# Fitting a minibinder to a patchwork of grease and charge

An exposed hydrophobic side chain is favorable to cover, but a charged one gives up its water reluctantly unless it finds a partner. This site on a putative Se/S carrier protein-like domain-containing protein from Fusobacteriaceae presents both together, with isoleucines and leucines lying among arginines, lysines and glutamates.

The target sequence is: MIKEETFLLLAADSTHLIIKSEKLLKENEIECRIIPLPSEVKATCGLSIRLELEYKERADEILKSNGIELEKYSVIKKGLKKHIEKIN

The starting design is a helical minibinder of 92 residues: HLSPRELRELGRELADEVMYMLSEGSSEEEIRDLLGQLDREGVRAMIRAARRARRMYRRDPYFFSLMGITEEIVETFIRIVEEYHRENFGSQ

Co-folded model of the target and the binder:
Amino acid sequence: MIKEETFLLLAADSTHLIIKSEKLLKENEIECRIIPLPSEVKATCGLSIRLELEYKERADEILKSNGIELEKYSVIKKGLKKHIEKIN
Amino acid sequence: HLSPRELRELGRELADEVMYMLSEGSSEEEIRDLLGQLDREGVRAMIRAARRARRMYRRDPYFFSLMGITEEIVETFIRIVEEYHRENFGSQ
């Protein structure tokens, strides 16, 4: 059976901003992880934040109220295949 | 059929995936199931990516710690992929 996963990816050009955002989200009890920024999103090396899609609205509110704006993507993994879509 | 560059990129993407899976508590069996979807050249690309990850870890352990990746995870990844290669393809 091919396993399928879907999650939210938060991205920015600034490693500092990613670290700050992950800390802020965790302090607000949102489970999340820093992972490498997928090459499909940007050709440069970097970091991103992975979290469950169910947290999107709460994460948006927390980040916005702290003056942080990150690019958002939906990621779907099916076996070895990955599909990434920018979302609002 | 993937080019050498495409194989390298696939190996690095899958290496990131395996290290993430190990950090979340995935079993060795689950990792071996993923490797089973690859041919010999794909597994060789994974070995190269695993060894690269160890070199990068040694240069900047803090960077890996941000992603929740420990030395134990990196070493476990290398052990699994090298054992899998030996068992299924020998030292070819």

All structures and binding outcomes here are computed predictions, with nothing measured in a lab. Each variant is compared with the parent, meaning the best design so far. Edits always refer to the binder, and target residues are labelled as such.

## 1. L14A/D33E

Q: L14 in helix 1 rests on target L80, while D33 in helix 2 has no steady partner. With L14A/D33E, should we expect the binder to improve?

A: Yes, improvement is expected, and this becomes the parent. E33 lies against target M1 and I2 and hydrogen bonds to their backbone, plausibly thanks to its longer reach. A14 still touches target L80, which binder E17 gains and Q37 loses. Either edit could be responsible.

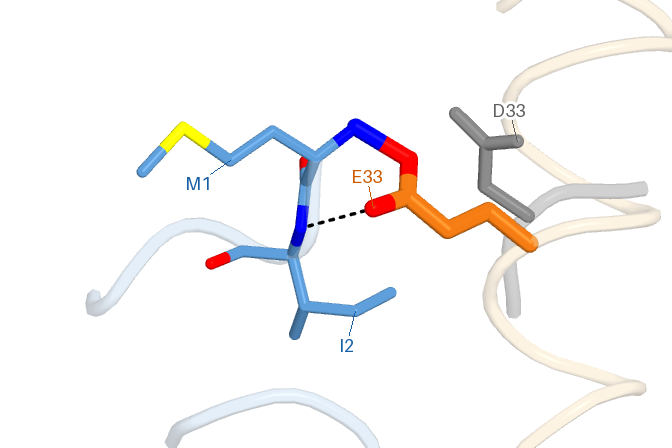
D33E beside target M1 and I2, with the old side chain gray, the new one orange and target residues blue. Each close-up shows one of several predicted models, with close polar atoms joined by dashes; the text counts only contacts that most of the models share.

## 2. E33D/Q37E

Q: E33 holds the target's first two residues, and Q37, a turn along helix 2, touches target I2. Which way does predicted affinity move with E33D/Q37E?

A: It stays put, as does the parent. D33 lets go of the target, while E37 adds contact with target G79 and L80, including a hydrogen bond to the latter's backbone. Gain and loss may cancel.

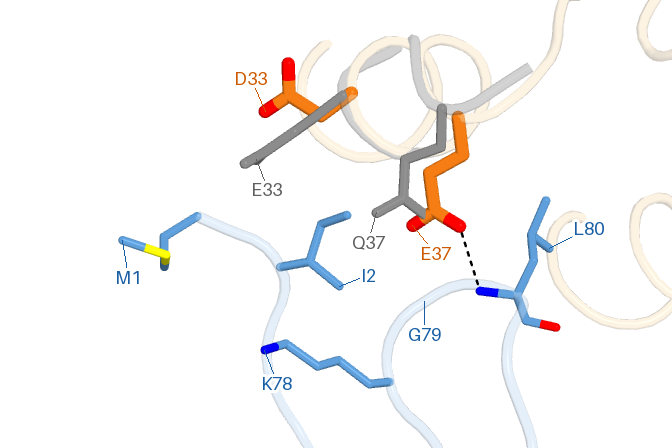
Q37E and E33D with target M1, I2, G79 and L80.

## 3. D16A/Y20F

Q: In helix 1, D16 touches target P36. Y20 lies across target R33, I35 and R50, hydrogen bonding to the last. Is D16A/Y20F predicted to be affinity-enhancing, affinity-reducing or affinity-neutral?

A: Affinity-reducing, by prediction. F20 keeps the ring's contacts but lacks the hydroxyl for the hydrogen bond, and A16 only grazes target P36. Both edits remove something without replacing it, which may explain the decline.

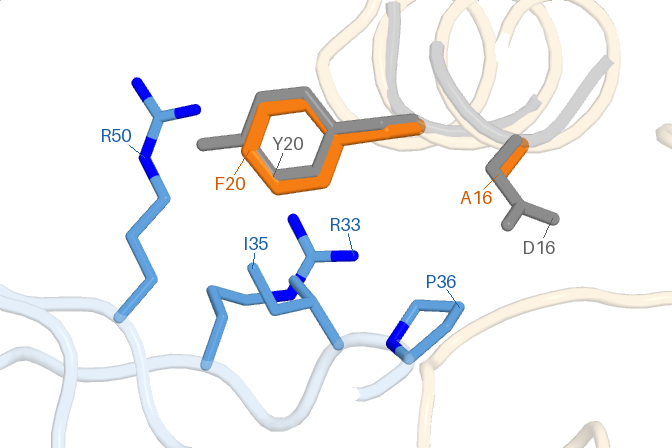
Y20F and D16A with target R33, I35, P36 and R50.

## 4. E13D/E17H

Q: In helix 1, E13 hydrogen bonds to target S39 and pairs with target K82, close to the like-charged target E40. E17 salt bridges to target K77 and touches target L80. Should we expect E13D/E17H to help?

A: No, expect a decline. D13 keeps its partners, but H17 exchanges the salt bridge for a hydrogen bond, and binder E33 slips off target I2. The lost charge pair is a plausible cause.

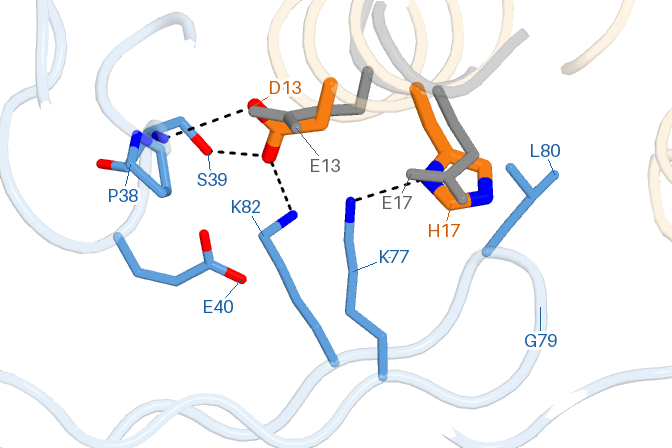
E13D and E17H with target S39, E40, K77, L80 and K82.

## 5. R12Y/L38K

Q: R12 in helix 1 just brushes target S39, and loop residue L38 sits against target L80. Where does predicted affinity go with R12Y/L38K?

A: Sharply downward. The binder cannot be placed reliably, so there are no new contacts to read. A charged lysine may suit the target's leucine poorly, though the tyrosine could also be at fault.

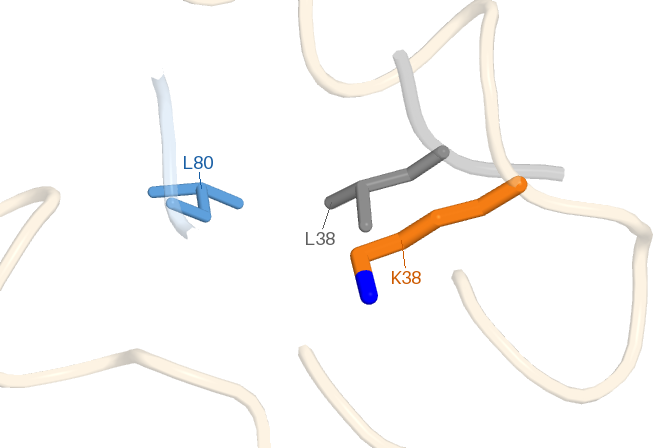
L38K beside target L80.

## 6. E17W/L38Y

Q: E17 pairs with target K77 and, like L38, touches target L80. Is E17W/L38Y expected to enhance affinity, reduce it or leave it alone?

A: A reduction is expected. W17 spreads over target I35, P36, P38, K77 and K82, and Y38 stays on target L80. But the salt bridge disappears, and binder A14, Y20 and E33 lose contacts. The extra bulk apparently fails to repay those losses.

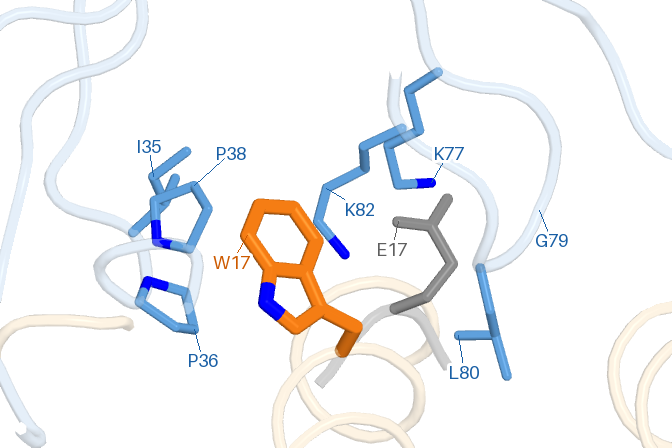
E17W among target I35, P36, P38, K77 and K82.

## 7. E33Y/M67T

Q: E33 bonds to the target's N-terminal backbone. M67 in helix 4 nestles among target I34, I35, P36 and L47, with a backbone hydrogen bond to target R33. Should we expect improvement from E33Y/M67T?

A: No, expect a large decline. T67 keeps the backbone bond but falls short of target P36 and L47, while Y33 merely touches target I2. Reduced hydrophobic coverage and lost hydrogen bonds could both contribute.

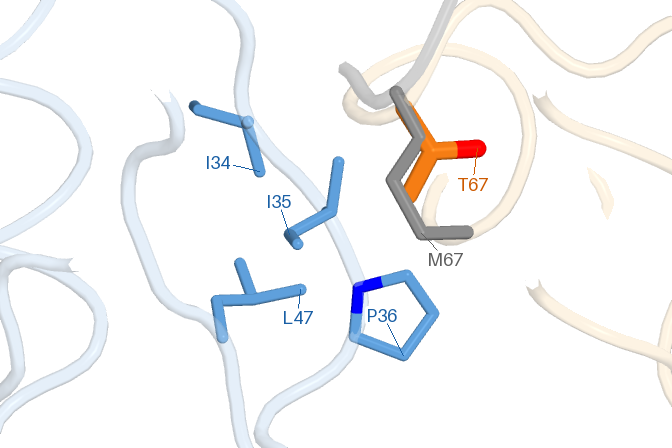
M67T with target I34, I35, P36 and L47.

## 8. E9V/R12K

Q: In helix 1, E9 has no lasting target contact and R12 skims target S39. Which direction does modelled affinity take with E9V/R12K?

A: Upward, and both edits join the parent. V9 scarcely reaches target S39, and K12 only grazes target P36, so the contacts do not explain the gain.

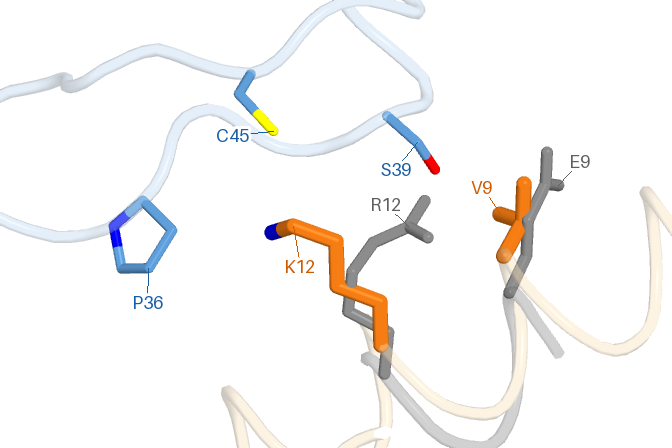
E9V and R12K near target P36, S39 and C45.

## 9. E13L/E24M

Q: E13 bonds to target S39 and K82, while E24, further along helix 1, salt bridges to target R33. How should we categorise the predicted effect of E13L/E24M?

A: Strongly affinity-reducing in the prediction. L13 lies against target S39 and E40, and M24 against target R33, which binder Y20 no longer covers. Hydrophobic side chains probably shield these polar groups from water without satisfying them.

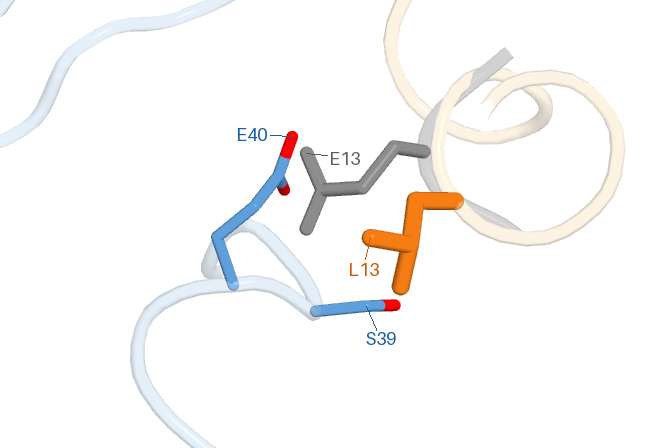
E13L near target S39 and E40, with the old binder laid onto the new pose.

## 10. Y20D/F64Y

Q: Y20 spans target R33, I35 and R50, and F64 in helix 4 has no steady partner. If we introduce Y20D/F64Y, should we expect a better binder?

A: No, expect no meaningful change. D20 forms a salt bridge with target R33, perhaps offsetting the loss of the ring and of the hydrogen bonds from binder S23 and M67 to that arginine. Y64 remains unengaged.

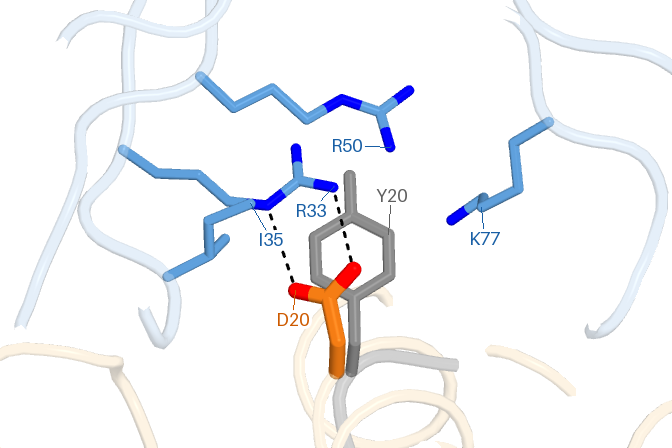
Y20D with target R33, I35, R50 and K77.

## 11. M46L/G68E

Q: M46 in helix 3 makes no stable target contact, and loop residue G68 hardly reaches target R33. Which way does predicted affinity move with M46L/G68E?

A: Upward, giving a new parent. E68 salt bridges to target K26 and R33, despite the nearby negative charge of target E22. Those pairs may help, but L46, still off the interface, could instead act through the binder's fold.

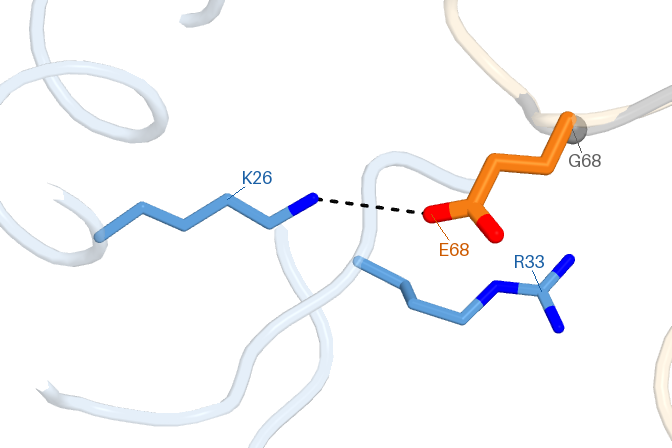
G68E with target K26 and R33.

## 12. A14N/L66W

Q: A14 touches target L80, and L66 in helix 4 touches target I19. Is A14N/L66W predicted to enhance, reduce or preserve affinity?

A: It is predicted to reduce it, although W66 extends across target I19, I34 and L47. N14 puts a polar amide against target L80, which may cost more than the larger ring earns, or the ring itself may fit poorly.

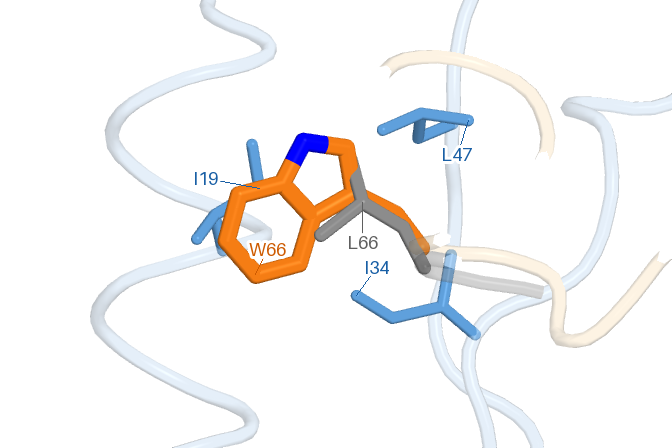
L66W with target I19, I34 and L47.

## 13. D16H/L34A

Q: D16 rests on target P36, and L34 in helix 2 covers target G79 and L80. Should we expect a gain from D16H/L34A?

A: No, expect much the same. H16 still meets the proline, and A34 retains target L80. Binder A14 loses that leucine, but E17 gains a salt bridge to target K82, so small rearrangements seem to absorb the edits.

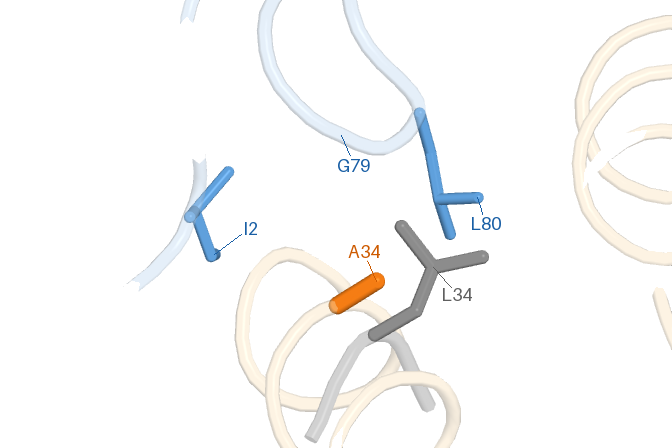
L34A with target I2, G79 and L80.

## 14. Q37W/M67L

Q: Q37 touches target I2 and L80 and bonds to the latter's backbone. M67 covers target I34, I35, P36 and L47. Where does computed affinity go with Q37W/M67L?

A: Nowhere much. W37 trades the hydrogen bond for broader contact along target K78 to K81. L67 loses only target L47, suggesting that leucine preserves much of methionine's hydrophobic role.

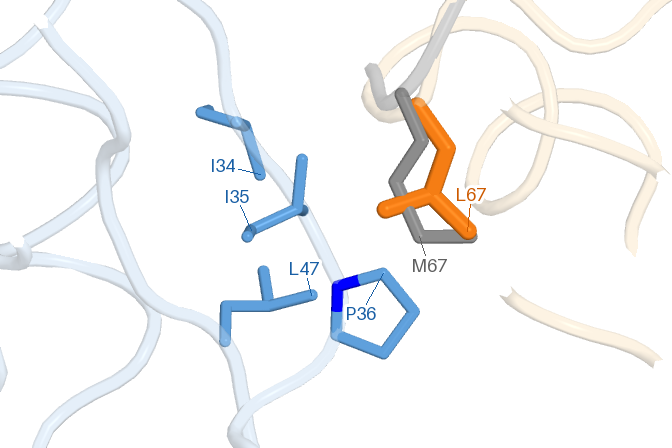
M67L with target I34, I35, P36 and L47.

## 15. E13Q/Q37E

Q: E13 engages target S39 and K82 beside target E40, and Q37 meets target I2 and L80. Which category do we expect for E13Q/Q37E?

A: Affinity-neutral, as modelled. Q13 gives up the salt bridge but hydrogen bonds to target S39 and E40, so relief from repulsion may balance the loss. E37 keeps the bond to the backbone of target L80.

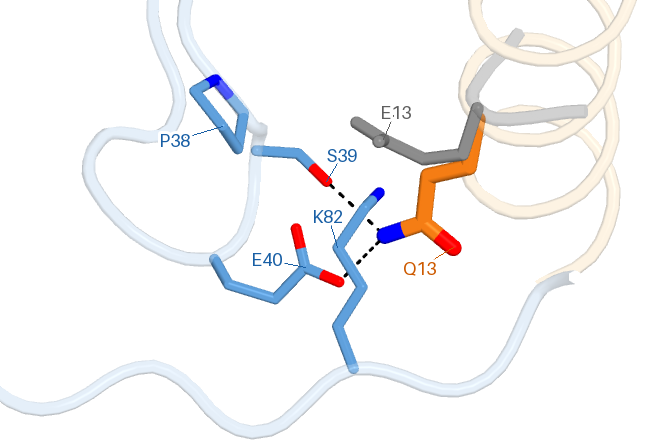
E13Q with target P38, S39, E40 and K82.

## 16. Q37E/E68G

Q: Q37 contacts target I2 and L80, while E68 pairs with target K26 and R33. Should we expect Q37E/E68G to improve the binder?

A: No, expect little difference. E37 exchanges target I2 for G79, and G68 forfeits the salt bridges. Either E37 compensates, or those bridges are worth less than they appear, as is common for charge pairs exposed to water.

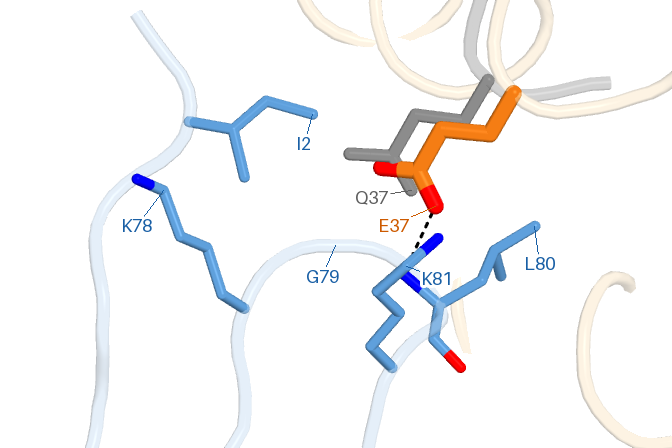
Q37E with target I2 and K78 to K81.

## 17. A14Y/Y20E

Q: A14 sits against target L80, and Y20 against target R33, I35 and R50. Which way does predicted affinity move with A14Y/Y20E?

A: Far downward. E20 pairs with target R33 and Y14 touches target L80, but binder E13 loses its bonds to target K82 and the S39 backbone. Since an acid at position 20 is tolerated in variant 10, the bulky Y14 is the likelier culprit, perhaps by displacing helix 1.

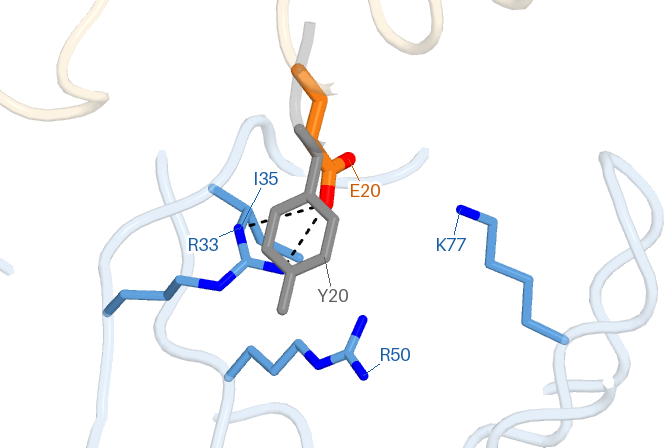
Y20E with target R33, I35, R50 and K77.

## 18. Y20D/E68G

Q: Y20 covers target R33, I35 and R50, and E68 bridges target K26 and R33. Is the expected effect of Y20D/E68G on affinity enhancing, reducing or neutral?

A: Neutral, by prediction. D20 again pairs with target R33 as binder S23 and M67 lose their bonds to it, and G68 has no steady contact. The new bridge may compensate, and E68 again looks dispensable.

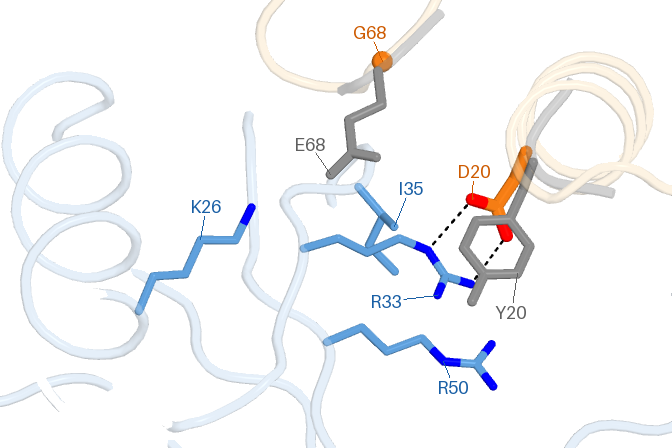
Y20D and E68G with target K26, R33, I35 and R50.

## What this target wants

The best design is variant 11, carrying E9V/R12K/L14A/D33E/M46L/G68E. It is predicted to bind far better than the start, with a confidently modelled interface.

Its sequence is: HLSPRELRVLGKEAADEVMYMLSEGSSEEEIRELLGQLDREGVRALIRAARRARRMYRRDPYFFSLMEITEEIVETFIRIVEEYHRENFGSQ

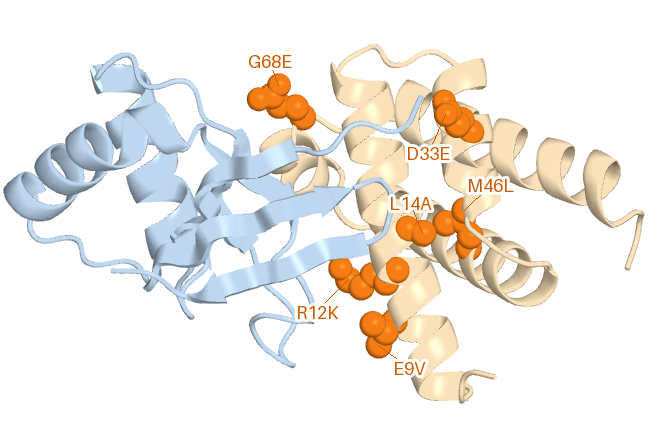
The final complex, with the target pale blue, the binder pale orange and side chains that differ from the start as orange spheres.

The predictions favor hydrophobic cover in two places. Binder A14, L34 and L38 surround target L80, while F63, L66 and M67 cover the patch around target I19, I34 and L47. Position 14 appears best kept small and nonpolar, and position 67 accommodates methionine or leucine.

Along helix 1, they favor polar partners: glutamate or glutamine at 13 for target S39, glutamate at 17 for target K77, and glutamate at 24 for target R33. Position 20 can meet the target's arginines with tyrosine or aspartate. E33 reaches the target's N-terminus and E68 its K26 and R33, though each can be reverted alongside another edit with little predicted cost. V9 and K12 help as a pair, for reasons the contacts leave open.

The predictions disfavor variants that make 13 and 24 hydrophobic, remove the acid at 17, enlarge 14, put lysine or tyrosine at 38, or shorten 67 to threonine. Because edits come in pairs, these preferences remain inferences. Across the series, matching each patch's chemistry is a better guide than covering more surface.